# Nanobody design against a Weeksellaceae OmpA-like domain-containing protein

Target sequence: MPPLKDQWYNFDNVNFKMGSTNQLEAGSAEQVANLVAILKAYPDAKIKIGGYTDKTGDAAVNKEISQKRADFIKGELAKAGVGAQVVSAEGYGSEFAKVPAEASDEERAADRKMAVRFTK

Starting nanobody, numbered sequentially: QVQLVESGGGLVQAGGSLRLSCAASGFTVLLQKMAWYRQAPGKEREWVAAIMPITGSTKYADSVKGRFTISRDNAKNTVYLQMNSLKPEDTAVYYCYVRGFDRYWGQGTQVTVSA

Co-folded model of the target and the binder:
Amino acid sequence: MPPLKDQWYNFDNVNFKMGSTNQLEAGSAEQVANLVAILKAYPDAKIKIGGYTDKTGDAAVNKEISQKRADFIKGELAKAGVGAQVVSAEGYGSEFAKVPAEASDEERAADRKMAVRFTK
Amino acid sequence: QVQLVESGGGLVQAGGSLRLSCAASGFTVLLQKMAWYRQAPGKEREWVAAIMPITGSTKYADSVKGRFTISRDNAKNTVYLQMNSLKPEDTAVYYCYVRGFDRYWGQGTQVTVSA
């Protein structure tokens, strides 16, 4: 069985509605359900949840919004019975954004994500 | 590091079949949403098919439903695209795709369908 440690899971196309920290766009619930399925299949696995924004907007606001979104995902995992497998939930705001703020929205979308890393 | 290597493209007559392979390394295919995209000359890259982590449920673009099948072999860490009843409109470079922390694309494999 391949080791999980240091592998990433990304909620590709998981988006919160504009300005929301607790409302997902259509289709995003499936990505959360996929993560739940992974964690149930690997009950010894542990994860860190990260929230990431693009470079637009205020850095402190982006950090706060991303933190609330990470906390929301952690809450959804707890409701599904896998909360004990979450080591941390952190919002990084635009700290790791690579695409310039003046680039197109399509290009900046690469930086907007919710992602988890397996730590065990 | 994540790598995706496509193979299996070629020239085939309309109505024929091809099977594309995407050999993956640096991550576990079973645990990821894996997808195929394609890009015809002068057109934007378009999504073709996806297979979901763990469950293996599949989704297809309307233009390929009933003709293409995405699958995976977890022991080989490889994703496949079986393409049947090929049409000239399927001519494109086909790309394997995964998103971990970053987005990753393979180099692509050319599929050419002659009339």
């Amino acid at each position: 069985m391949p080791p999980l440690k240091d592998q990433w899971y990304n909620f590709d196309n998981v988006n919160f509605k504009m300005g929301s920290t607790n409302q997902l766009e259509a289709g995003s619930a499936e990505q959360v359900a996929n993560l739940v399925a992974i964690l149930k299949a690997y009950p010894d696995a542990k994860i860190k949840i990260g929230g990431y924004t693009d470079k637009t907007g205020d850095a402190a606001v982006n950090k706060e919004i991303s933190q609330k979104r990470a906390d929301f995902i952690k809450g959804e995992l707890a409701k599904a019975g896998v909360g004990a497998q979450v080591v941390s939930a952190e919002g990084y705001g635009s700290e790791f954004a690579k695409v310039p703020a003046e680039a197109s929205d399509e290009e900046r979308a690469a930086d907007r994500k919710m992602a988890v890393r397996f730590t065990k | 590091q994540v790598q995706l290597v496509e193979s299996g493209g070629g020239l085939v007559q309309a109505g024929g079949s091809l099977r594309l392979s995407c050999a993956a390394s640096g991550f576990t295919v079973l645990l990821q949403k894996m997808a195929w995209y394609r890009q015809a000359p002068g057109k934007e890259r378009e999504w073709v098919a996806a297979i979901m982590p763990i469950t293996g449920s599949t989704k297809y673009a309307d233009s390929v439903k009933g003709r293409f099948t995405i699958s995976r072999d977890n022991a080989k860490n490889t994703v496949y695209l079986q393409m049947n009843s090929l049409k000239p409109e399927d001519t494109a470079v086909y790309y394997c795709y995964v998103r971990g922390f970053d987005r990753y694309w393979g180099q692509g494999t050319q599929v050419t369908v002659s009339a």

All structures and binding outcomes here were computed predictions, not measurements.

## The hydrophobic patch and its polar rim

The first step made the binder edits Leu31Phe/Ile54Phe/Lys59Met, and the variant was predicted to come out ahead of the starting design. Phe31 kept leucine's contacts with target Leu4, Ile38 and Tyr42 and added Pro2. Phe54 extended from target Ala37 and Ile38 to Ala41. Wider hydrophobic coverage may have outweighed losing Lys59's salt bridge to target Glu30. This became the template, the design on which further edits were made.

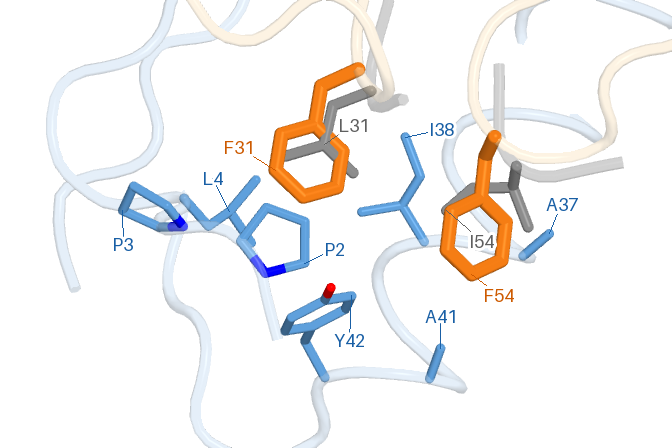
Leu31Phe/Ile54Phe near target Leu4, Ile38 and Ala41, with old side chains gray, new ones orange and target residues blue. These views use one predicted model apiece and draw its polar contacts as dashes; the text counts only contacts that most of the models share.

The Phe31Glu/Arg103Leu variant was modelled as a far weaker binder than the template. It had no reliable placement on the target. A charge had replaced the ring on the hydrophobic patch, a plausible cause, though the arginine resting on target Ala110 had changed too.

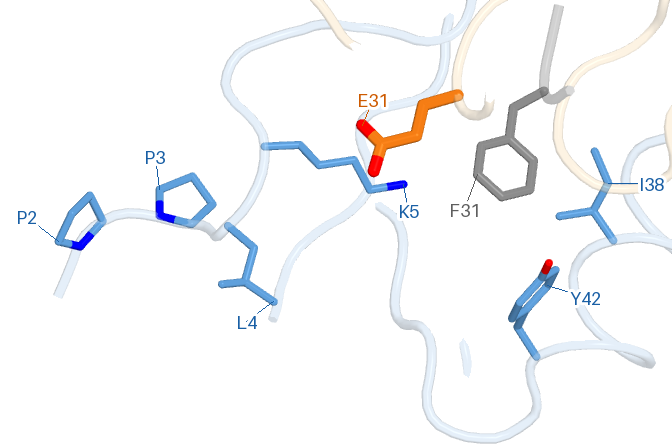
Phe31Glu near target Leu4, Ile38 and Tyr42.

Met59Lys was predicted to enhance affinity. Methionine had found no lasting partner, whereas lysine restored the salt bridge to target Glu30. That pairing likely explained the gain, even as binder Phe31 slipped off target Pro2. The edit joined the template.

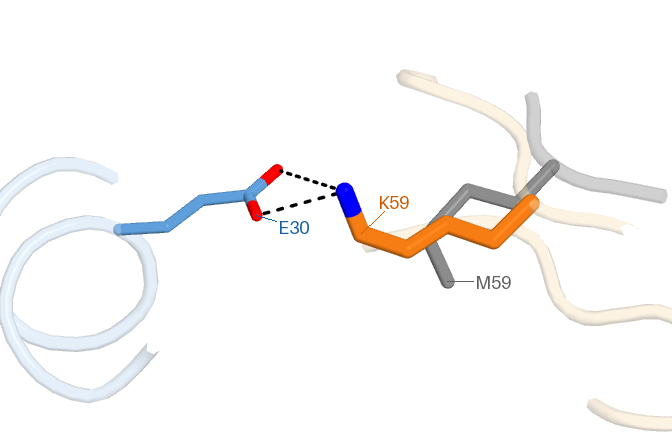
Met59Lys beside target Glu30.

Phe31Ile/Gly100Leu was expected to outperform the template. Ile31 held target Leu4 and Ile38 but gave up Tyr42, while Leu100 kept glycine's backbone hydrogen bond to target Asn10. The contacts did not explain the gain, and neither edit could be credited alone. Both were carried forward.

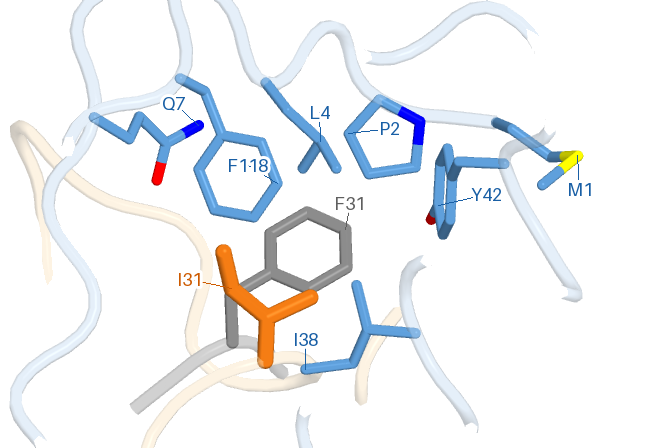
Phe31Ile among target Leu4, Ile38 and Tyr42.

## The target's N-terminus and helix face

Thr28His/Ser57Asp/Asp102Phe appeared to bind far more weakly in the model. No dependable complex emerged. The edits removed a threonine hydrogen-bonded to target Gln7, put an acid near target Glu30 and removed the salt-bridge partner of target Lys98. Any could have contributed.

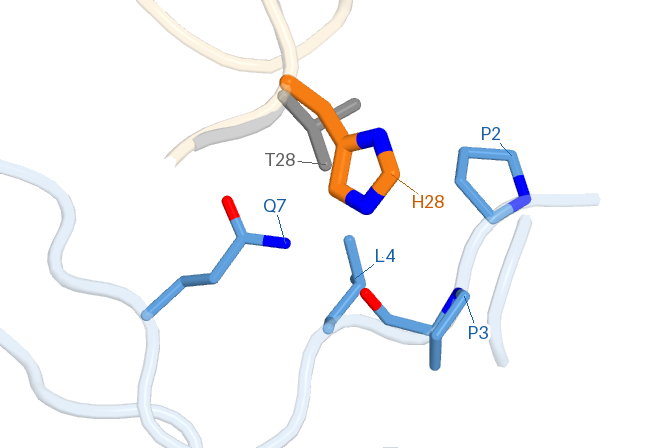
Thr28His, overlaid on the template's pose, near target Pro2 and Gln7.

For Thr28Tyr/Lys33Tyr/Phe54Leu, the prediction was a large loss of affinity. Tyr28 added packing on target Leu4 and Gln7 but lost threonine's side-chain hydrogen bond to Gln7. Tyr33 could not replace lysine's salt bridge to target Asp12. Leu54 kept the ring's partners, so the lost polar pairings were the more visible suspects.

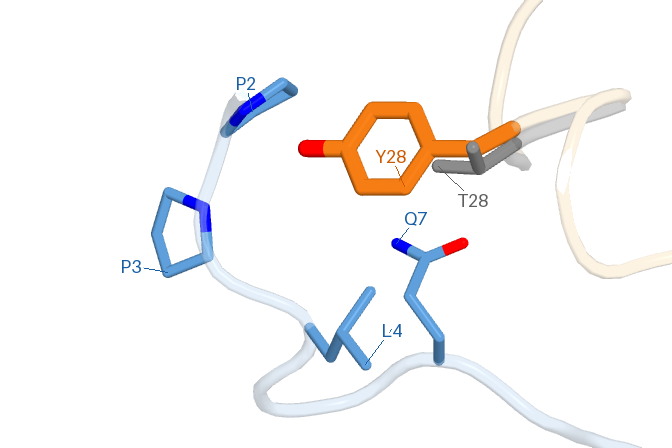
Thr28Tyr near target Pro2, Leu4 and Gln7.

Phe54Arg was expected to fall far behind the template. Phenylalanine had covered target Ala37, Ile38 and Ala41, while arginine reached only Ile38. A flexible, charged side chain probably suited this nonpolar helix face poorly.

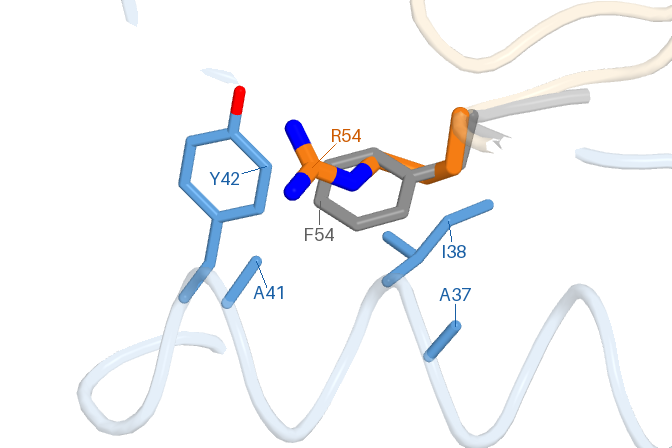
Phe54Arg beside target Ala37, Ile38 and Ala41.

## Around target Glu30 and Asn34

Modelled with the target, Met52Glu/Leu100Ala seemed a weaker binder. Methionine had packed on target Glu30. Glutamate gained hydrogen bonds to target Gln31 and Asn34 but brought two negative charges together, which may have cost more. Ala100 kept the backbone bond to target Asn10, though its smaller size could also have mattered.

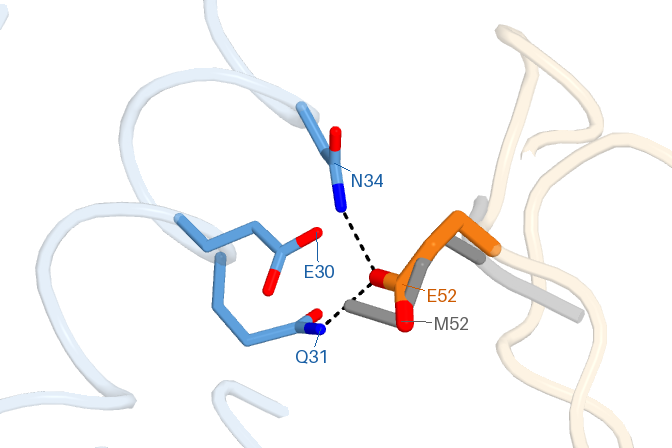
Met52Glu near target Glu30, Gln31 and Asn34.

Gln32Leu/Pro53Tyr/Ser57Leu was predicted to reduce affinity sharply. The model could not place it with confidence. Leucine lacked the amide through which binder Gln32 had bonded to the backbone of target Trp8, and tyrosine may have been too bulky for proline's seat against target Tyr9 and Asn34.

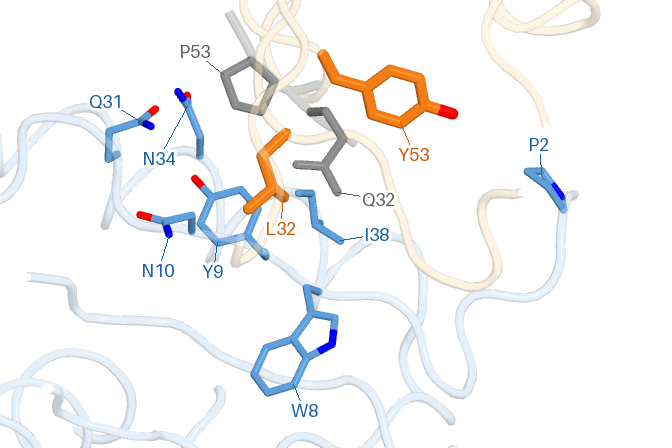
Gln32Leu/Pro53Tyr, overlaid on the template's pose, near target Trp8, Tyr9 and Asn34.

Ser57Asn was expected to come out about level with the template. Serine had only grazed target Glu30, and asparagine formed a hydrogen bond to it. Such a bond at the rim may merely replace one with water. The template kept serine.

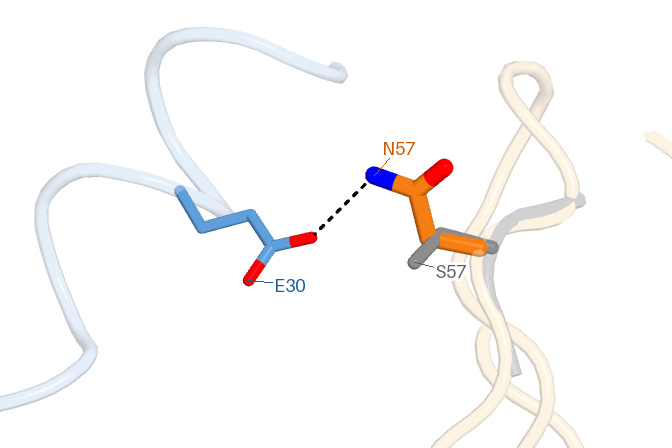
Ser57Asn beside target Glu30.

Ile31Leu/Thr55Asp was modelled as a much weaker binder. Leu31 still met target Leu4 and Ile38, and Asp55, like threonine, hardly reached target Asn34. The contacts left the drop unexplained.

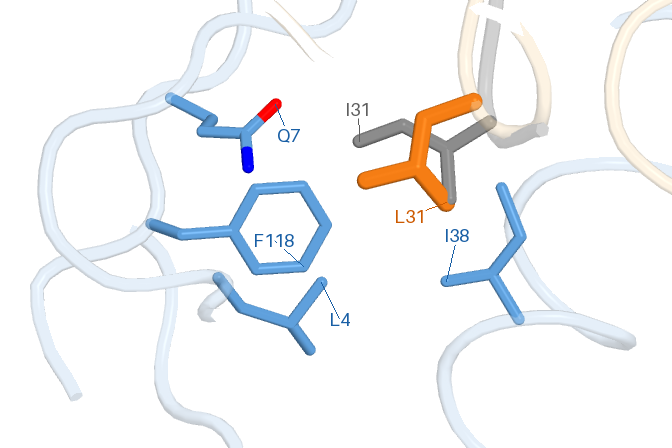
Ile31Leu near target Leu4 and Ile38.

## The strand at Trp8 and the loop at Asp12

Gln32Glu/Pro53Asn carried a large predicted affinity penalty. Its position on the target was unresolved. Glutamate resembles glutamine in shape but cannot donate a side-chain hydrogen bond, which the backbone of target Trp8 may have needed. Proline's rigidity and its ring against target Tyr9 were removed at the same time.

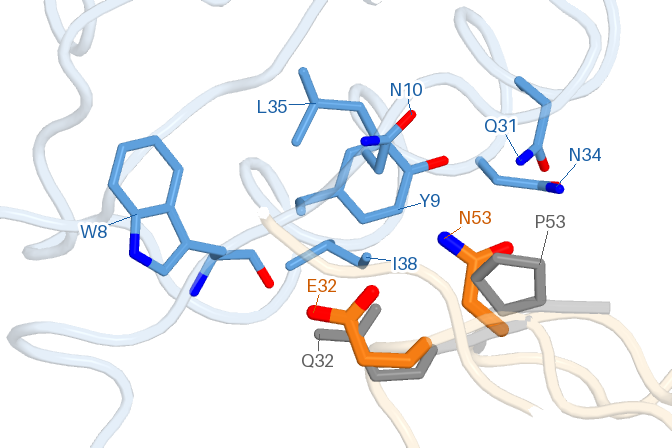
Gln32Glu/Pro53Asn, overlaid on the template's pose, near target Trp8, Tyr9 and Asn34.

Lys33Asp was predicted to trail the template by a wide margin. The salt bridge to target Asp12 disappeared, and aspartate only brushed target Asn13 and Gln31. Binder Met52 and Phe54 also lost packing, suggesting that the charge pair helped seat the neighbouring loop. A hydrogen bond gained between binder Tyr97 and target Asp12 did not compensate.

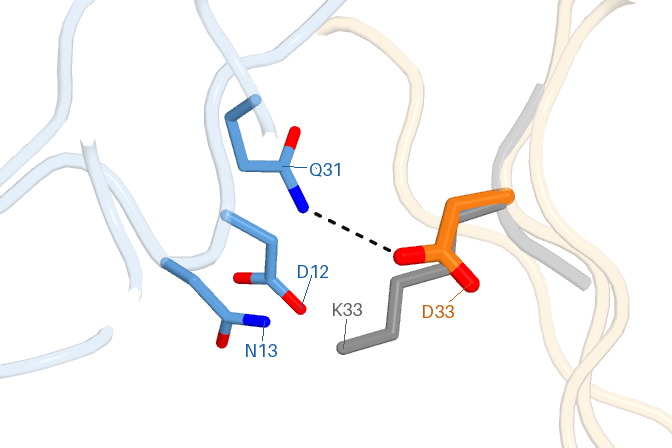
Lys33Asp near target Asp12, Asn13 and Gln31.

## Around target Leu4 and Ile38

The Thr28Ser/Ile31Leu variant looked far weaker when modelled. Ser28 kept the backbone bond to target Gln7 but lost the side-chain bond and the packing on target Pro2. Threonine's methyl group may have provided that packing and oriented the hydroxyl. Leu31 kept isoleucine's partners, but could still have shared the cost.

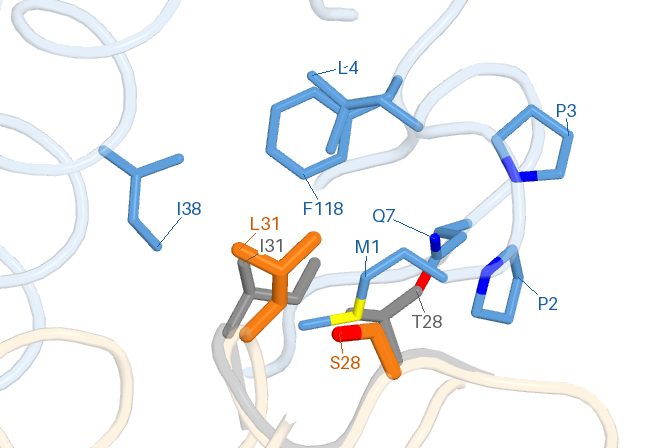
Thr28Ser/Ile31Leu near target Pro2, Leu4, Gln7 and Ile38.

Ile31Leu/Phe54Leu was predicted to lower affinity greatly. Leu31 added target Tyr42, but Leu54 fell short of target Ala41, and binder Met52 left target Glu30. Hydrophobicity alone seemed insufficient here, with shape probably mattering too.

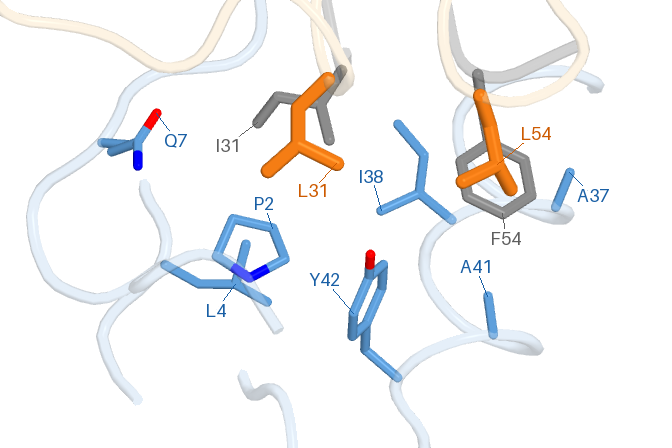
Ile31Leu/Phe54Leu near target Leu4, Ile38, Ala41 and Tyr42.

Ile31Glu was expected to finish well behind the template. No trustworthy binding arrangement was found. As a lone edit, it supported the earlier suspicion about Phe31Glu: a carboxylate against target Leu4 and Ile38 would likely shed water without gaining a polar partner.

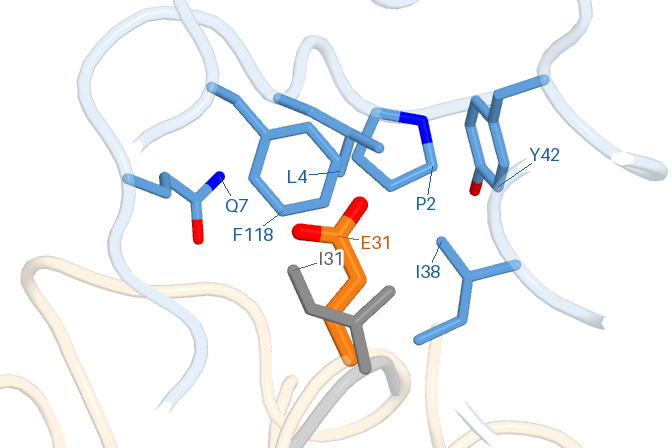
Ile31Glu, overlaid on the template's pose, near target Leu4 and Ile38.

## The helix face and the CDR3 contacts

Ile31Leu/Met52Glu/Leu100Gly came out of the modelling as a far weaker binder. Glu52 again sat close to the like charge of target Glu30. Leu31 and Gly100 kept their predecessors' contacts, while binder Arg99 lost a hydrogen bond to the backbone of target Ala109. Every variant containing Ile31Leu had fared much worse, although that edit was never tried alone.

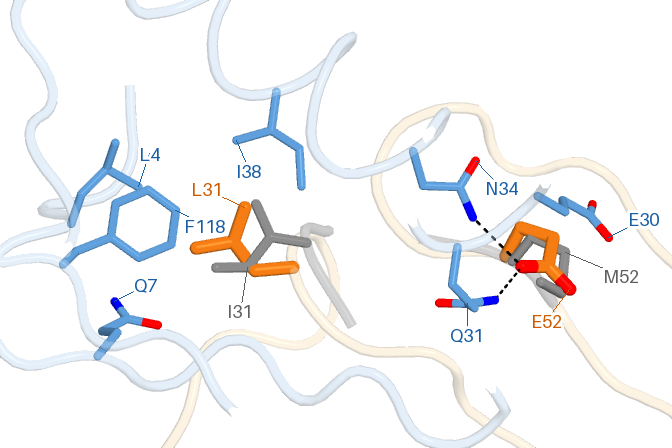
Ile31Leu/Met52Glu near target Leu4, Ile38, Glu30 and Asn34.

The predicted effect of Phe54His/Phe101Ala was a steep fall in affinity. His54 lost target Ala41. Ala101 retained contact with target Trp8 and the backbone bond to target Lys113, but no longer packed against target Tyr52 or Lys113. Reduced nonpolar coverage at either site could have been responsible.

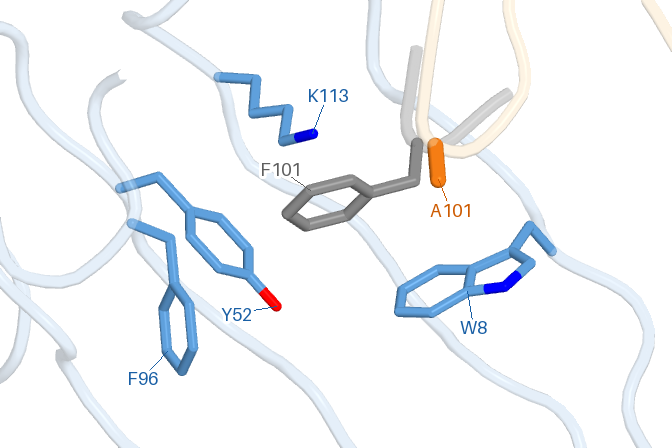
Phe101Ala among target Trp8, Tyr52 and Lys113.

## The interface as a whole

The best design was the template from step four, which differed from the start by Leu31Ile/Ile54Phe/Gly100Leu. It was predicted to bind far better than the starting nanobody, with a confidently modelled interface.

Final sequence: QVQLVESGGGLVQAGGSLRLSCAASGFTVLIQKMAWYRQAPGKEREWVAAIMPFTGSTKYADSVKGRFTISRDNAKNTVYLQMNSLKPEDTAVYYCYVRLFDRYWGQGTQVTVSA

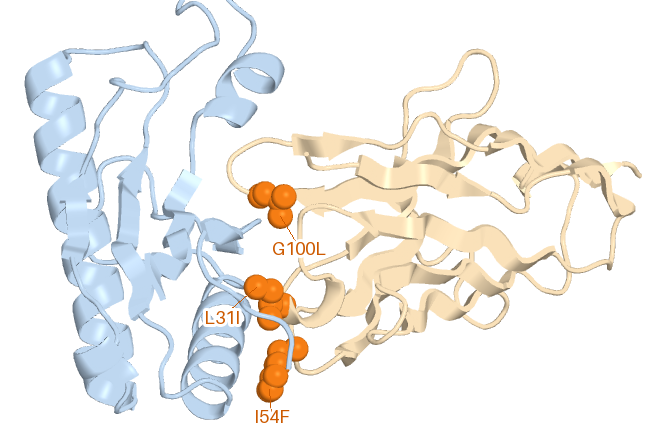
The final complex, with the target pale blue, the binder pale orange and side chains differing from the start as orange spheres.

The predictions favored nonpolar side chains over the target's hydrophobic patch: binder Ile31 on target Leu4 and Ile38, and binder Phe54 across target Ala37, Ile38 and Ala41. They also favored lysines at binder positions 33 and 59, paired with target Asp12 and Glu30.

On less direct evidence from combined edits, they favored keeping binder Thr28 and Gln32 for hydrogen bonds to target Gln7 and Trp8, Pro53 against target Tyr9, uncharged Met52 against target Glu30, Leu100, and aromatic Phe101 against target Trp8, Tyr52 and Lys113. Binder Arg99 and Asp102 formed salt bridges with target Asp12 and Lys98, though their individual worth was not established.

The predictions argued against charges at binder positions 31 and 54, acids facing target Asp12 or Glu30, and assuming that leucine could stand in for isoleucine. An extra hydrogen bond at the rim brought no predicted benefit by itself.